# Fitting a minibinder to the side of a helical bundle

How does a small protein grip a helical surface where greasy side chains alternate with charged and polar ones? Covering the greasy patches pushes water away from their polar neighbours, which then need new partners. That was the problem posed by our target, a four-helix bundle copper-binding protein from Bacteroidota.

The target sequence: MKSEKTNKLEHELVKCMTACETCATLCLQEDDVKKMARCIMVLRDCSDICMLTAKFVGRSSEHAKHVMKECIEICRICAEETGKFETDHCQHCSAICKECVEACETWMQTK

The starting binder, 65 residues long: YREEIIEMKEEFEEDLDENIDMNYEILEEFSDDDEIADMPEEMIESLYRKKSFMQRFFYRRLRNA

Folding the sequences together gives this model.
Amino acid sequence: MKSEKTNKLEHELVKCMTACETCATLCLQEDDVKKMARCIMVLRDCSDICMLTAKFVGRSSEHAKHVMKECIEICRICAEETGKFETDHCQHCSAICKECVEACETWMQTK
Amino acid sequence: YREEIIEMKEEFEEDLDENIDMNYEILEEFSDDDEIADMPEEMIESLYRKKSFMQRFFYRRLRNA
């Protein structure tokens, strides 16, 4: 049976994954979509790494720490990139990515 | 614990369904612009793959709860 911290982490990872997908989708609806291209690519990477990390944490993989290190780095980059834009969806996603980084870092400290 | 997993599953499915619907709306607006037209379709396919994966993930968690 998994710990309460592991379950909370998996919740944060799924929340971040869907928030990044939602934000990328909304960026496609902006008038100047081409200016958002890098942000969209970063959001897709963040969504994918969060999903992969959730898989590794969910199966208690011995490699979960390695994947988590990459997830933290990519989520930080995502929070920074989305934070550059004043739209509500970018600001909202940036905050969620920061919360996800905190949850990942907390999990790493207990392992 | 079981209730938390059910809530996570429901939130995830609602968010993904909304994203899929929005991407179909975007795809209709990207008529003949080839540089941009593939992004919504590719995102739609990615969303379905993620939905399928997470549905199996939540199912396994609920069976083991």
């Amino acid at each position: 049976m998994k710990s309460e911290k592991t379950n909370k982490l998996e919740h944060e990872l799924v929340k971040c994954m869907t928030a990044c997908e939602t934000c990328a989708t909304l960026c496609l609806q902006e008038d100047d979509v081409k200016k958002m291209a890098r942000c969209i690519m970063v959001l897709r990477d963040c969504s994918d790494i969060c999903m992969l990390t959730a898989k590794f944490v969910g199966r208690s993989s011995e490699h979960a720490k390695h994947v988590m290190k990459e997830c933290i780095e990519i989520c930080r980059i995502c929070a920074e990139e989305t934070g550059k834009f004043e739209t509500d969806h970018c600001q909202h996603c940036s905050a969620i990515c920061k919360e996800c980084v905190e949850a990942c870092e907390t999990w790493m400290q207990t392992k | 614990y079981r209730e938390e997993i059910i809530e996570m599953k429901e939130e995830f499915e609602e968010d993904l369904d909304e994203n899929i619907d929005m991407n179909y709306e975007i795809l209709e607006e990207f008529s003949d612009d080839d540089e941009i037209a593939d992004m919504p379709e590719e995102m739609i396919e990615s969303l379905y793959r993620k939905k399928s994966f997470m549905q199996r993930f939540f199912y396994r968690r609920l069976r083991n709860a």

Every structure and outcome here was computed, and none was confirmed by experiment.

The binder laid two helices against the target. All changes were made in the binder, and each mutant was compared with the template, meaning the best design up to that point.

## D15N, M39A and E42S

Together, D15N, M39A and E42S appeared to impair predicted binding severely, so the template stayed. Binder Met39 had rested on the target's Leu28 and Ile40, Glu42 had formed a salt bridge with target Arg44, and Asp15 had grazed target Thr18. The mutant could not be placed reliably, so the missing salt bridge was only a suspect.

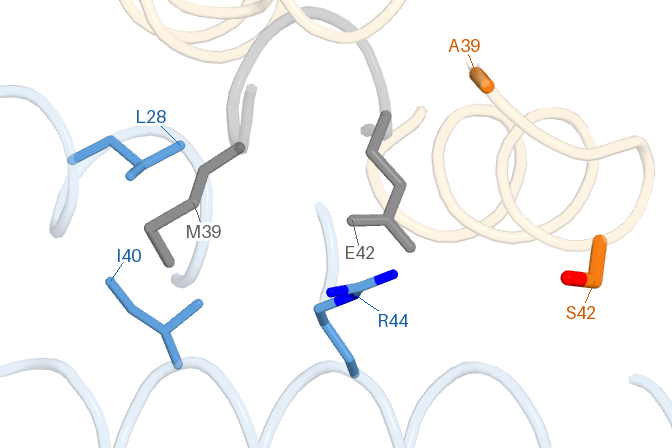
M39A and E42S, laid onto the earlier design's pose near target Leu28, Ile40 and Arg44, with old side chains gray, new ones orange and target residues blue. Dashes in these pictures mark polar contacts in a single prediction; the discussion ignores those that don't recur across predictions.

## Y1S, M8E and N19L

After Y1S, M8E and N19L, the binder showed a large gain in predicted affinity and became the template. On its first helix, Asn19 had only brushed the target's Glu21, Thr22 and Thr25, whereas leucine settled against them. Threonine offers a methyl group as well as a hydroxyl, so a nonpolar partner plausibly suited this patch. Binder position 1 stayed clear of the target and position 8 eased away from target His11, making Leu19 the likeliest contributor, though it was never tested alone.

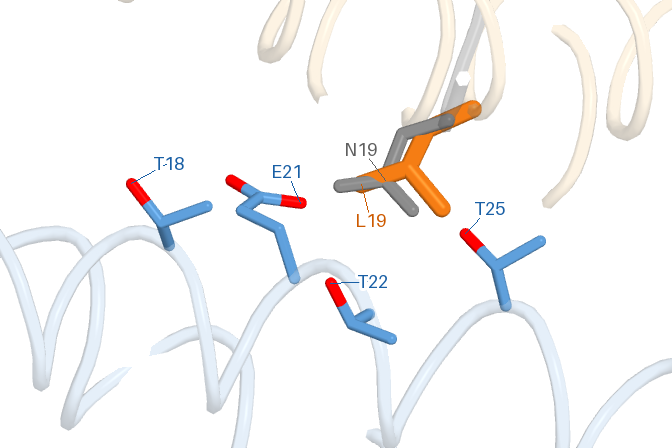
N19L beside target Thr18, Glu21, Thr22 and Thr25.

## F58Y

When introduced into this binder, F58Y improved predicted binding and was kept. The phenylalanine, on the second helix, had made no lasting contact, but tyrosine leaned on target Val14. No hydrogen bond to the target appeared for the new hydroxyl, so better seating of the ring seemed the explanation.

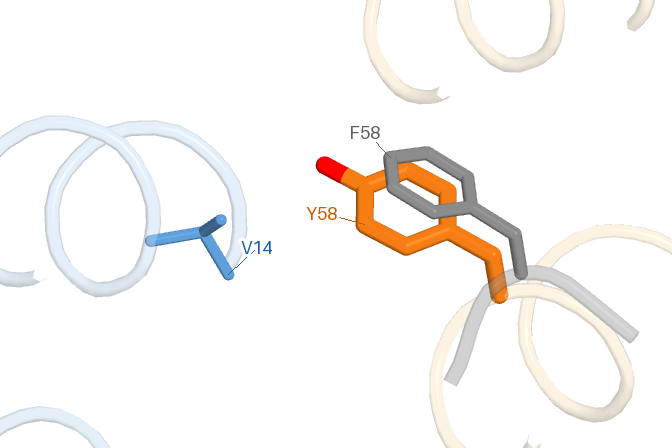
F58Y beside target Val14.

## E29K, P40A and M43L

Honestly, the E29K, P40A and M43L mutant looked like an improvement in the prediction, and it became the template. Binder position 29 stayed off the interface, Ala40 newly grazed target Leu28, and Leu43 kept methionine's contacts with target Ala24 and Arg44. Replacing proline may have steadied the second helix, whose Ile36 now reached target Leu28, but no single change could claim the credit.

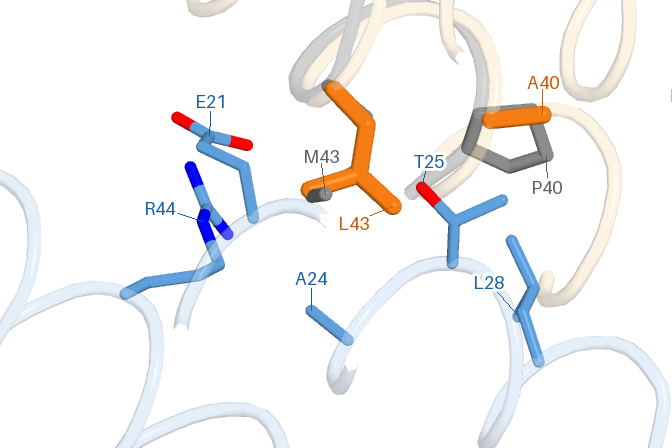
M43L and P40A near target Ala24, Leu28 and Arg44.

## I5T, N23M and R61V

With I5T, N23M and R61V applied, predicted binding was sharply reduced, and the changes were dropped. Binder Asn23 traded its hydrogen bond to target Thr25 for nonpolar contact, and position 5 lost a faint touch on target Asn7. Valine could replace neither Arg61's salt bridge to target Glu10 nor its hydrogen bond to Asn7. The lost polar pairings probably outweighed the added packing.

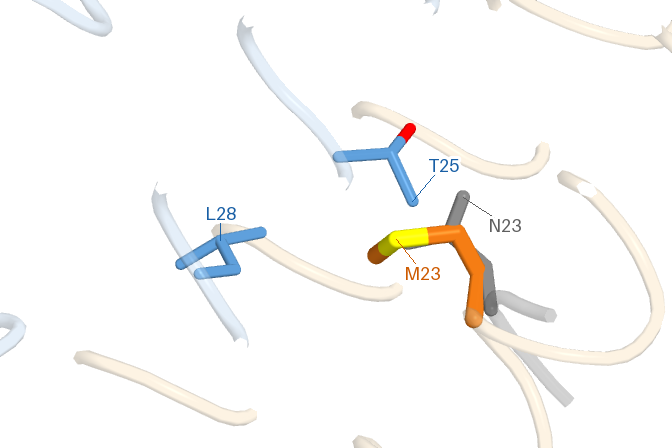
N23M beside target Thr25 and Leu28.

## E8L, E42Q and S46N

When E8L, E42Q and S46N were introduced, the modelled complex was much weaker, and the template stood. Binder Leu8 still touched target His11 but lacked glutamate's hydrogen bond. Gln42 offered target Arg44 a hydrogen bond in place of a salt bridge, and Asn46 lost serine's hydrogen bond to target Glu21. Any of these polar losses could have mattered.

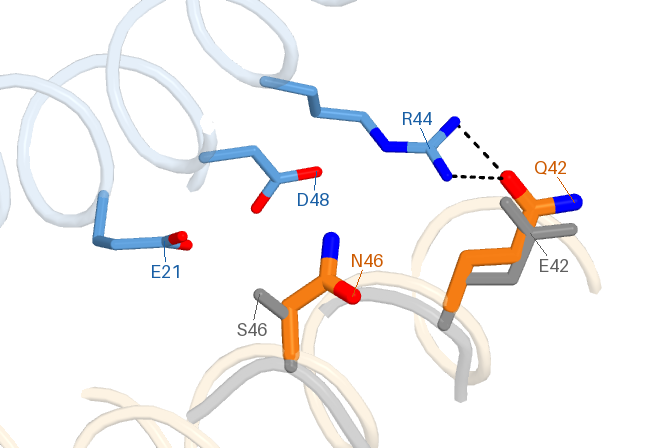
E42Q and S46N near target Glu21, Arg44 and Asp48.

## I26L, E42D and Y58W

I26L, E42D and Y58W appeared to impair predicted binding greatly and were discarded. Yet binder Leu26 still met target Leu28 and Gln29, Asp42 still paired with target Arg44, and Trp58 still covered target Val14. Some packing slipped at binder Met39 and Arg61, but the contacts did not really explain so large a loss.

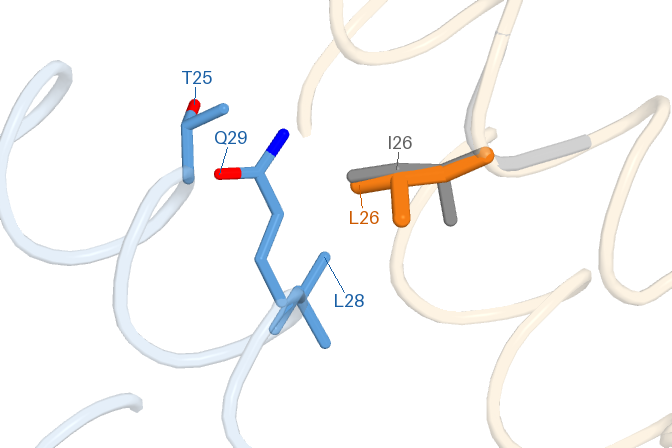
I26L beside target Thr25, Leu28 and Gln29.

## R49E

After R49E, the binder showed about the same predicted affinity as the template, which was retained. Arginine had found no steady partner, while glutamate lay against target Met51. Tolerance of a full charge reversal suggested a peripheral position.

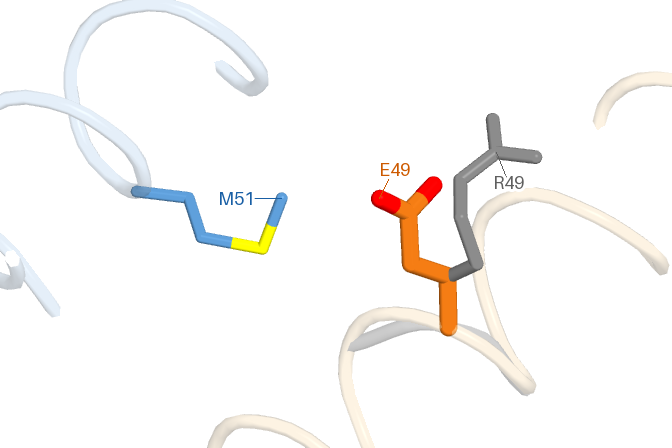
R49E beside target Met51.

## M39V, L43Y and F53D

When introduced into this binder, M39V, L43Y and F53D badly impaired predicted binding and were not kept. Binder Phe53 had spread across the target's Val14, Met17, Met51, Ala54 and Lys55. Aspartate kept Met51 and formed a salt bridge with Lys55, probably poor compensation for uncovering a greasy patch. Meanwhile, binder Val39 held only target Leu28, which Tyr43 also reached, so the blame could not be assigned cleanly.

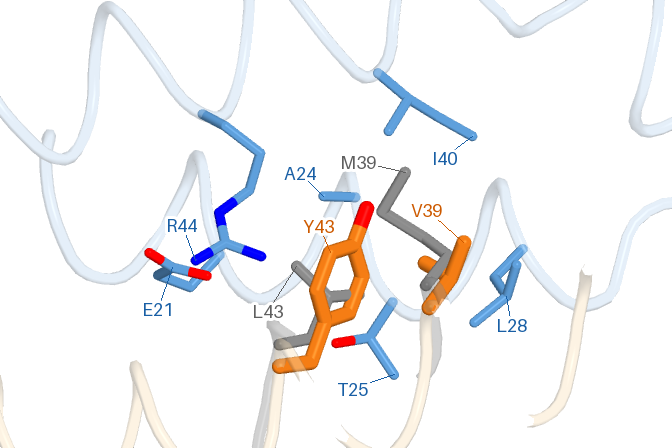
L43Y and M39V near target Ala24, Leu28, Ile40 and Arg44.

## L19D, L47Y and R61W

The L19D, L47Y and R61W mutant looked like a long step backward in the prediction and was set aside. Binder Asp19 gained hydrogen bonds to target Thr22, but put a charge where leucine had lain against the acidic target Glu21. Tyr47 lost leucine's contact with that same glutamate, and Trp61 exchanged arginine's polar partners for target His11. Each was a plausible cost.

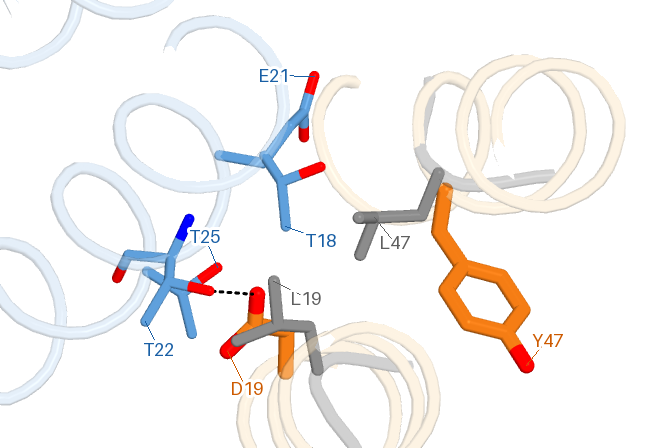
L19D and L47Y near target Thr18, Glu21, Thr22 and Thr25.

## R61Q

With R61Q applied, binding was predicted to be reduced, so arginine stayed. Glutamine made a hydrogen bond to target His11, but gave up the salt bridge to target Glu10 and the hydrogen bond to target Asn7. Because this change came alone, it gave direct support to the idea that a long, positive side chain suited this spot.

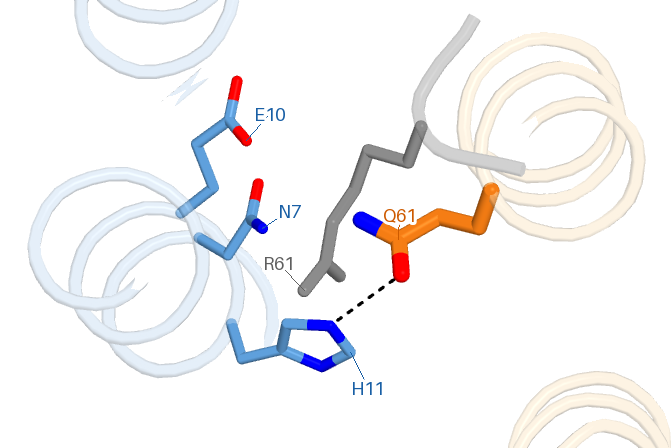
R61Q near target Asn7, Glu10 and His11.

## L43F, L47Q and R60F

When L43F, L47Q and R60F were introduced, the modelled complex was about as tight as before, and the template remained. Binder Phe43 reached farther, onto target Thr25, Leu28 and Ile40, and Gln47 added hydrogen bonds to target Glu21 and Thr25. Phe60 removed a positive charge near target Lys2. It all sounded helpful, but a richer set of contacts brought no clear advantage.

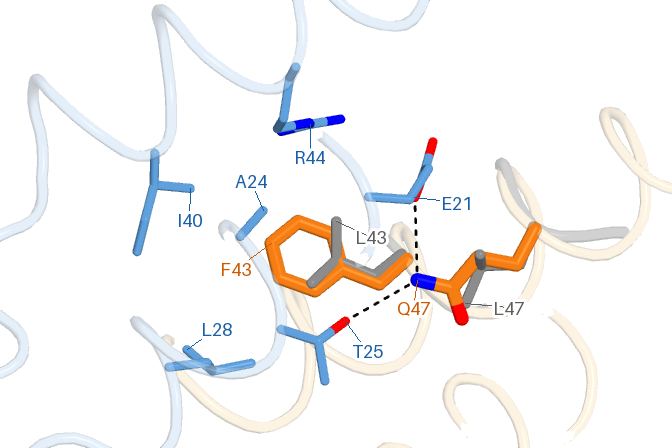
L43F and L47Q near target Glu21, Thr25, Leu28 and Ile40.

## L43V, K50R and F53Y

L43V, K50R and F53Y appeared to impair predicted binding heavily, and none was retained. Binder Arg50 preserved lysine's salt bridges to target Glu21 and Asp48. However, the shorter Val43 only skimmed target Ala24 and Arg44, and Tyr53 lost target Met17 and Ala54. Looser packing was a reasonable reading, although arginine's bulk could not be ruled out.

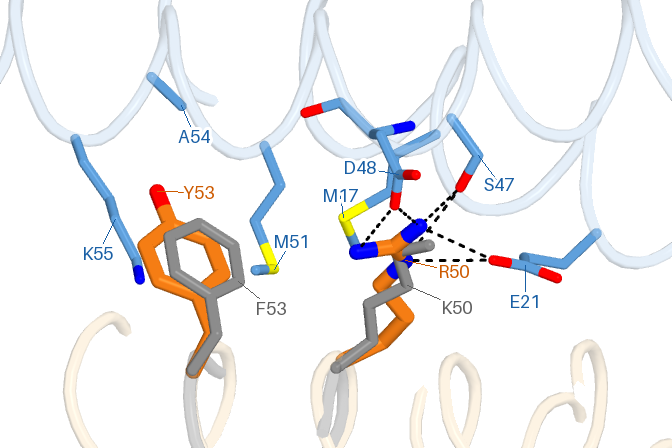
K50R and F53Y near target Met17, Glu21, Asp48, Met51 and Ala54.

## N23E, Y58D and R60E

After N23E, Y58D and R60E, the binder showed a loss in predicted affinity, leaving the template in place. Binder Glu23 kept the hydrogen bond to target Thr25, and Glu60 grazed target Asn7. Asp58 lost tyrosine's contact with target Val14, while binder Arg61 lost its hydrogen bond to Asn7, so the trouble probably lay near the end of the second helix.

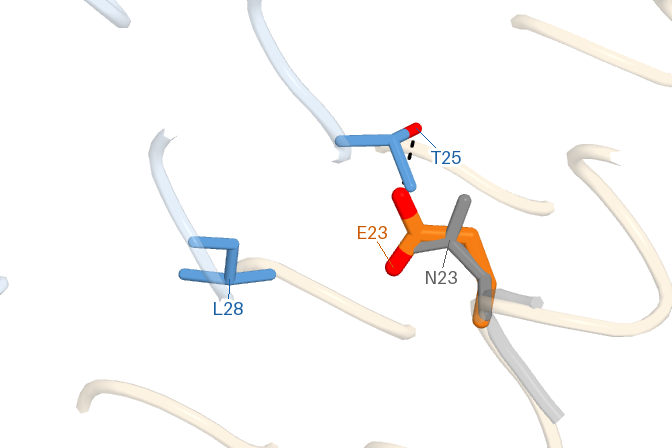
N23E beside target Thr25 and Leu28.

## E8D, A40E and M54A

When introduced into this binder, E8D, A40E and M54A strongly impaired predicted binding and were dropped. Binder Met54 had covered target Val14 and Met17, and alanine reached neither, perhaps leaving a hollow. The shorter Asp8 also lost the hydrogen bond to target His11, while position 40 still only brushed target Leu28.

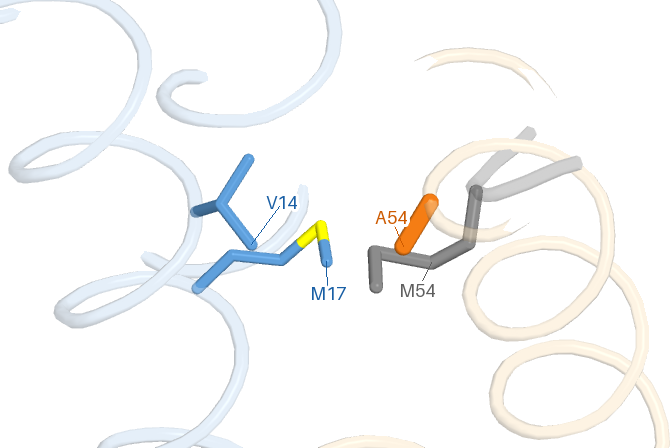
M54A beside target Val14 and Met17.

## M22E

Honestly, the M22E mutant looked like a wash in the prediction and was not adopted. Methionine had rested on target Thr25, whereas glutamate made glancing contact with target Thr25, Leu26 and Gln29. That bit of packing apparently contributed little.

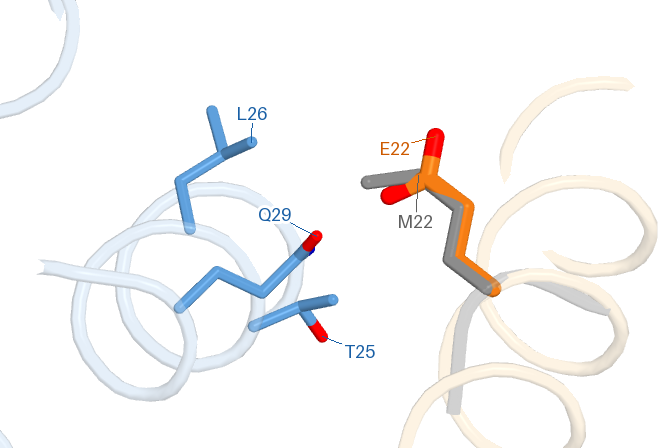
M22E near target Thr25, Leu26 and Gln29.

## M39T

With M39T applied, predicted binding was roughly maintained, and the template was unchanged. Threonine held target Leu28 but let go of target Ile40 and Arg44. Methionine's long reach thus seemed dispensable, hinting that the earlier mutants at this position had suffered mainly from their other changes.

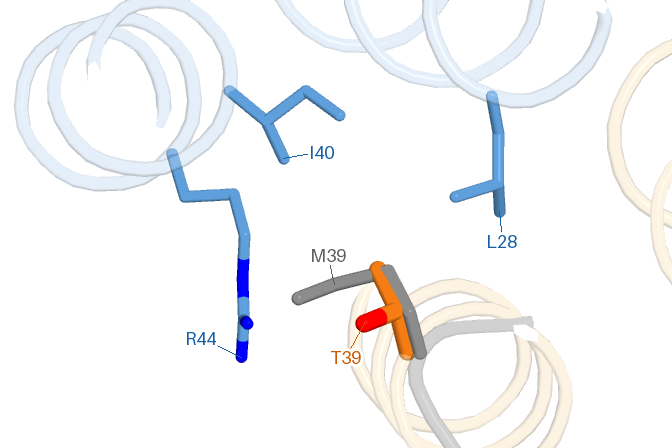
M39T near target Leu28, Ile40 and Arg44.

## What this target wants from a binder

The best design carried Y1S, M8E, N19L, E29K, P40A, M43L and F58Y. Its interface was modelled with confidence, and it was predicted to bind far better than the starting binder.

The final sequence: SREEIIEEKEEFEEDLDELIDMNYEILEKFSDDDEIADMAEELIESLYRKKSFMQRFYYRRLRNA

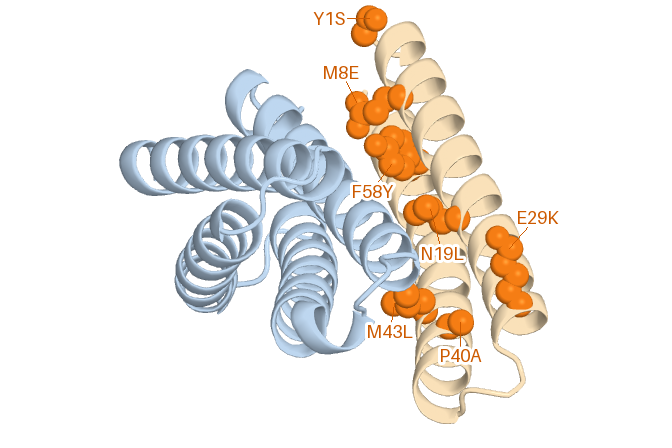
The final complex, with the target pale blue, the binder pale orange and the side chains that differ from the start as orange spheres.

So what did the predictions favor? First, they favored nonpolar cover around target Val14 and Met17, supplied by binder Phe12, Phe53, Met54, Phe57 and Tyr58, of which only Tyr58 was tested alone. Farther along, they favored Leu19 against the target's threonines and a substantial nonpolar side chain at binder position 43.

Second, they favored matched polar partners: binder Arg61 with target Glu10, binder Glu42 with target Arg44, binder Lys50 with target Glu21 and Asp48, and binder Glu8 with target His11. The case for Arg61 was the cleanest, since the others were only ever changed in company.

Binder positions 22, 39 and 49 each tolerated a polar replacement. The predictions argued against removing Arg61 and, less directly, against putting aspartate at positions 19, 53 or 58, shrinking positions 43 or 54, or altering Glu42. They favored designs that kept the greasy patches covered and the neighbouring charges paired.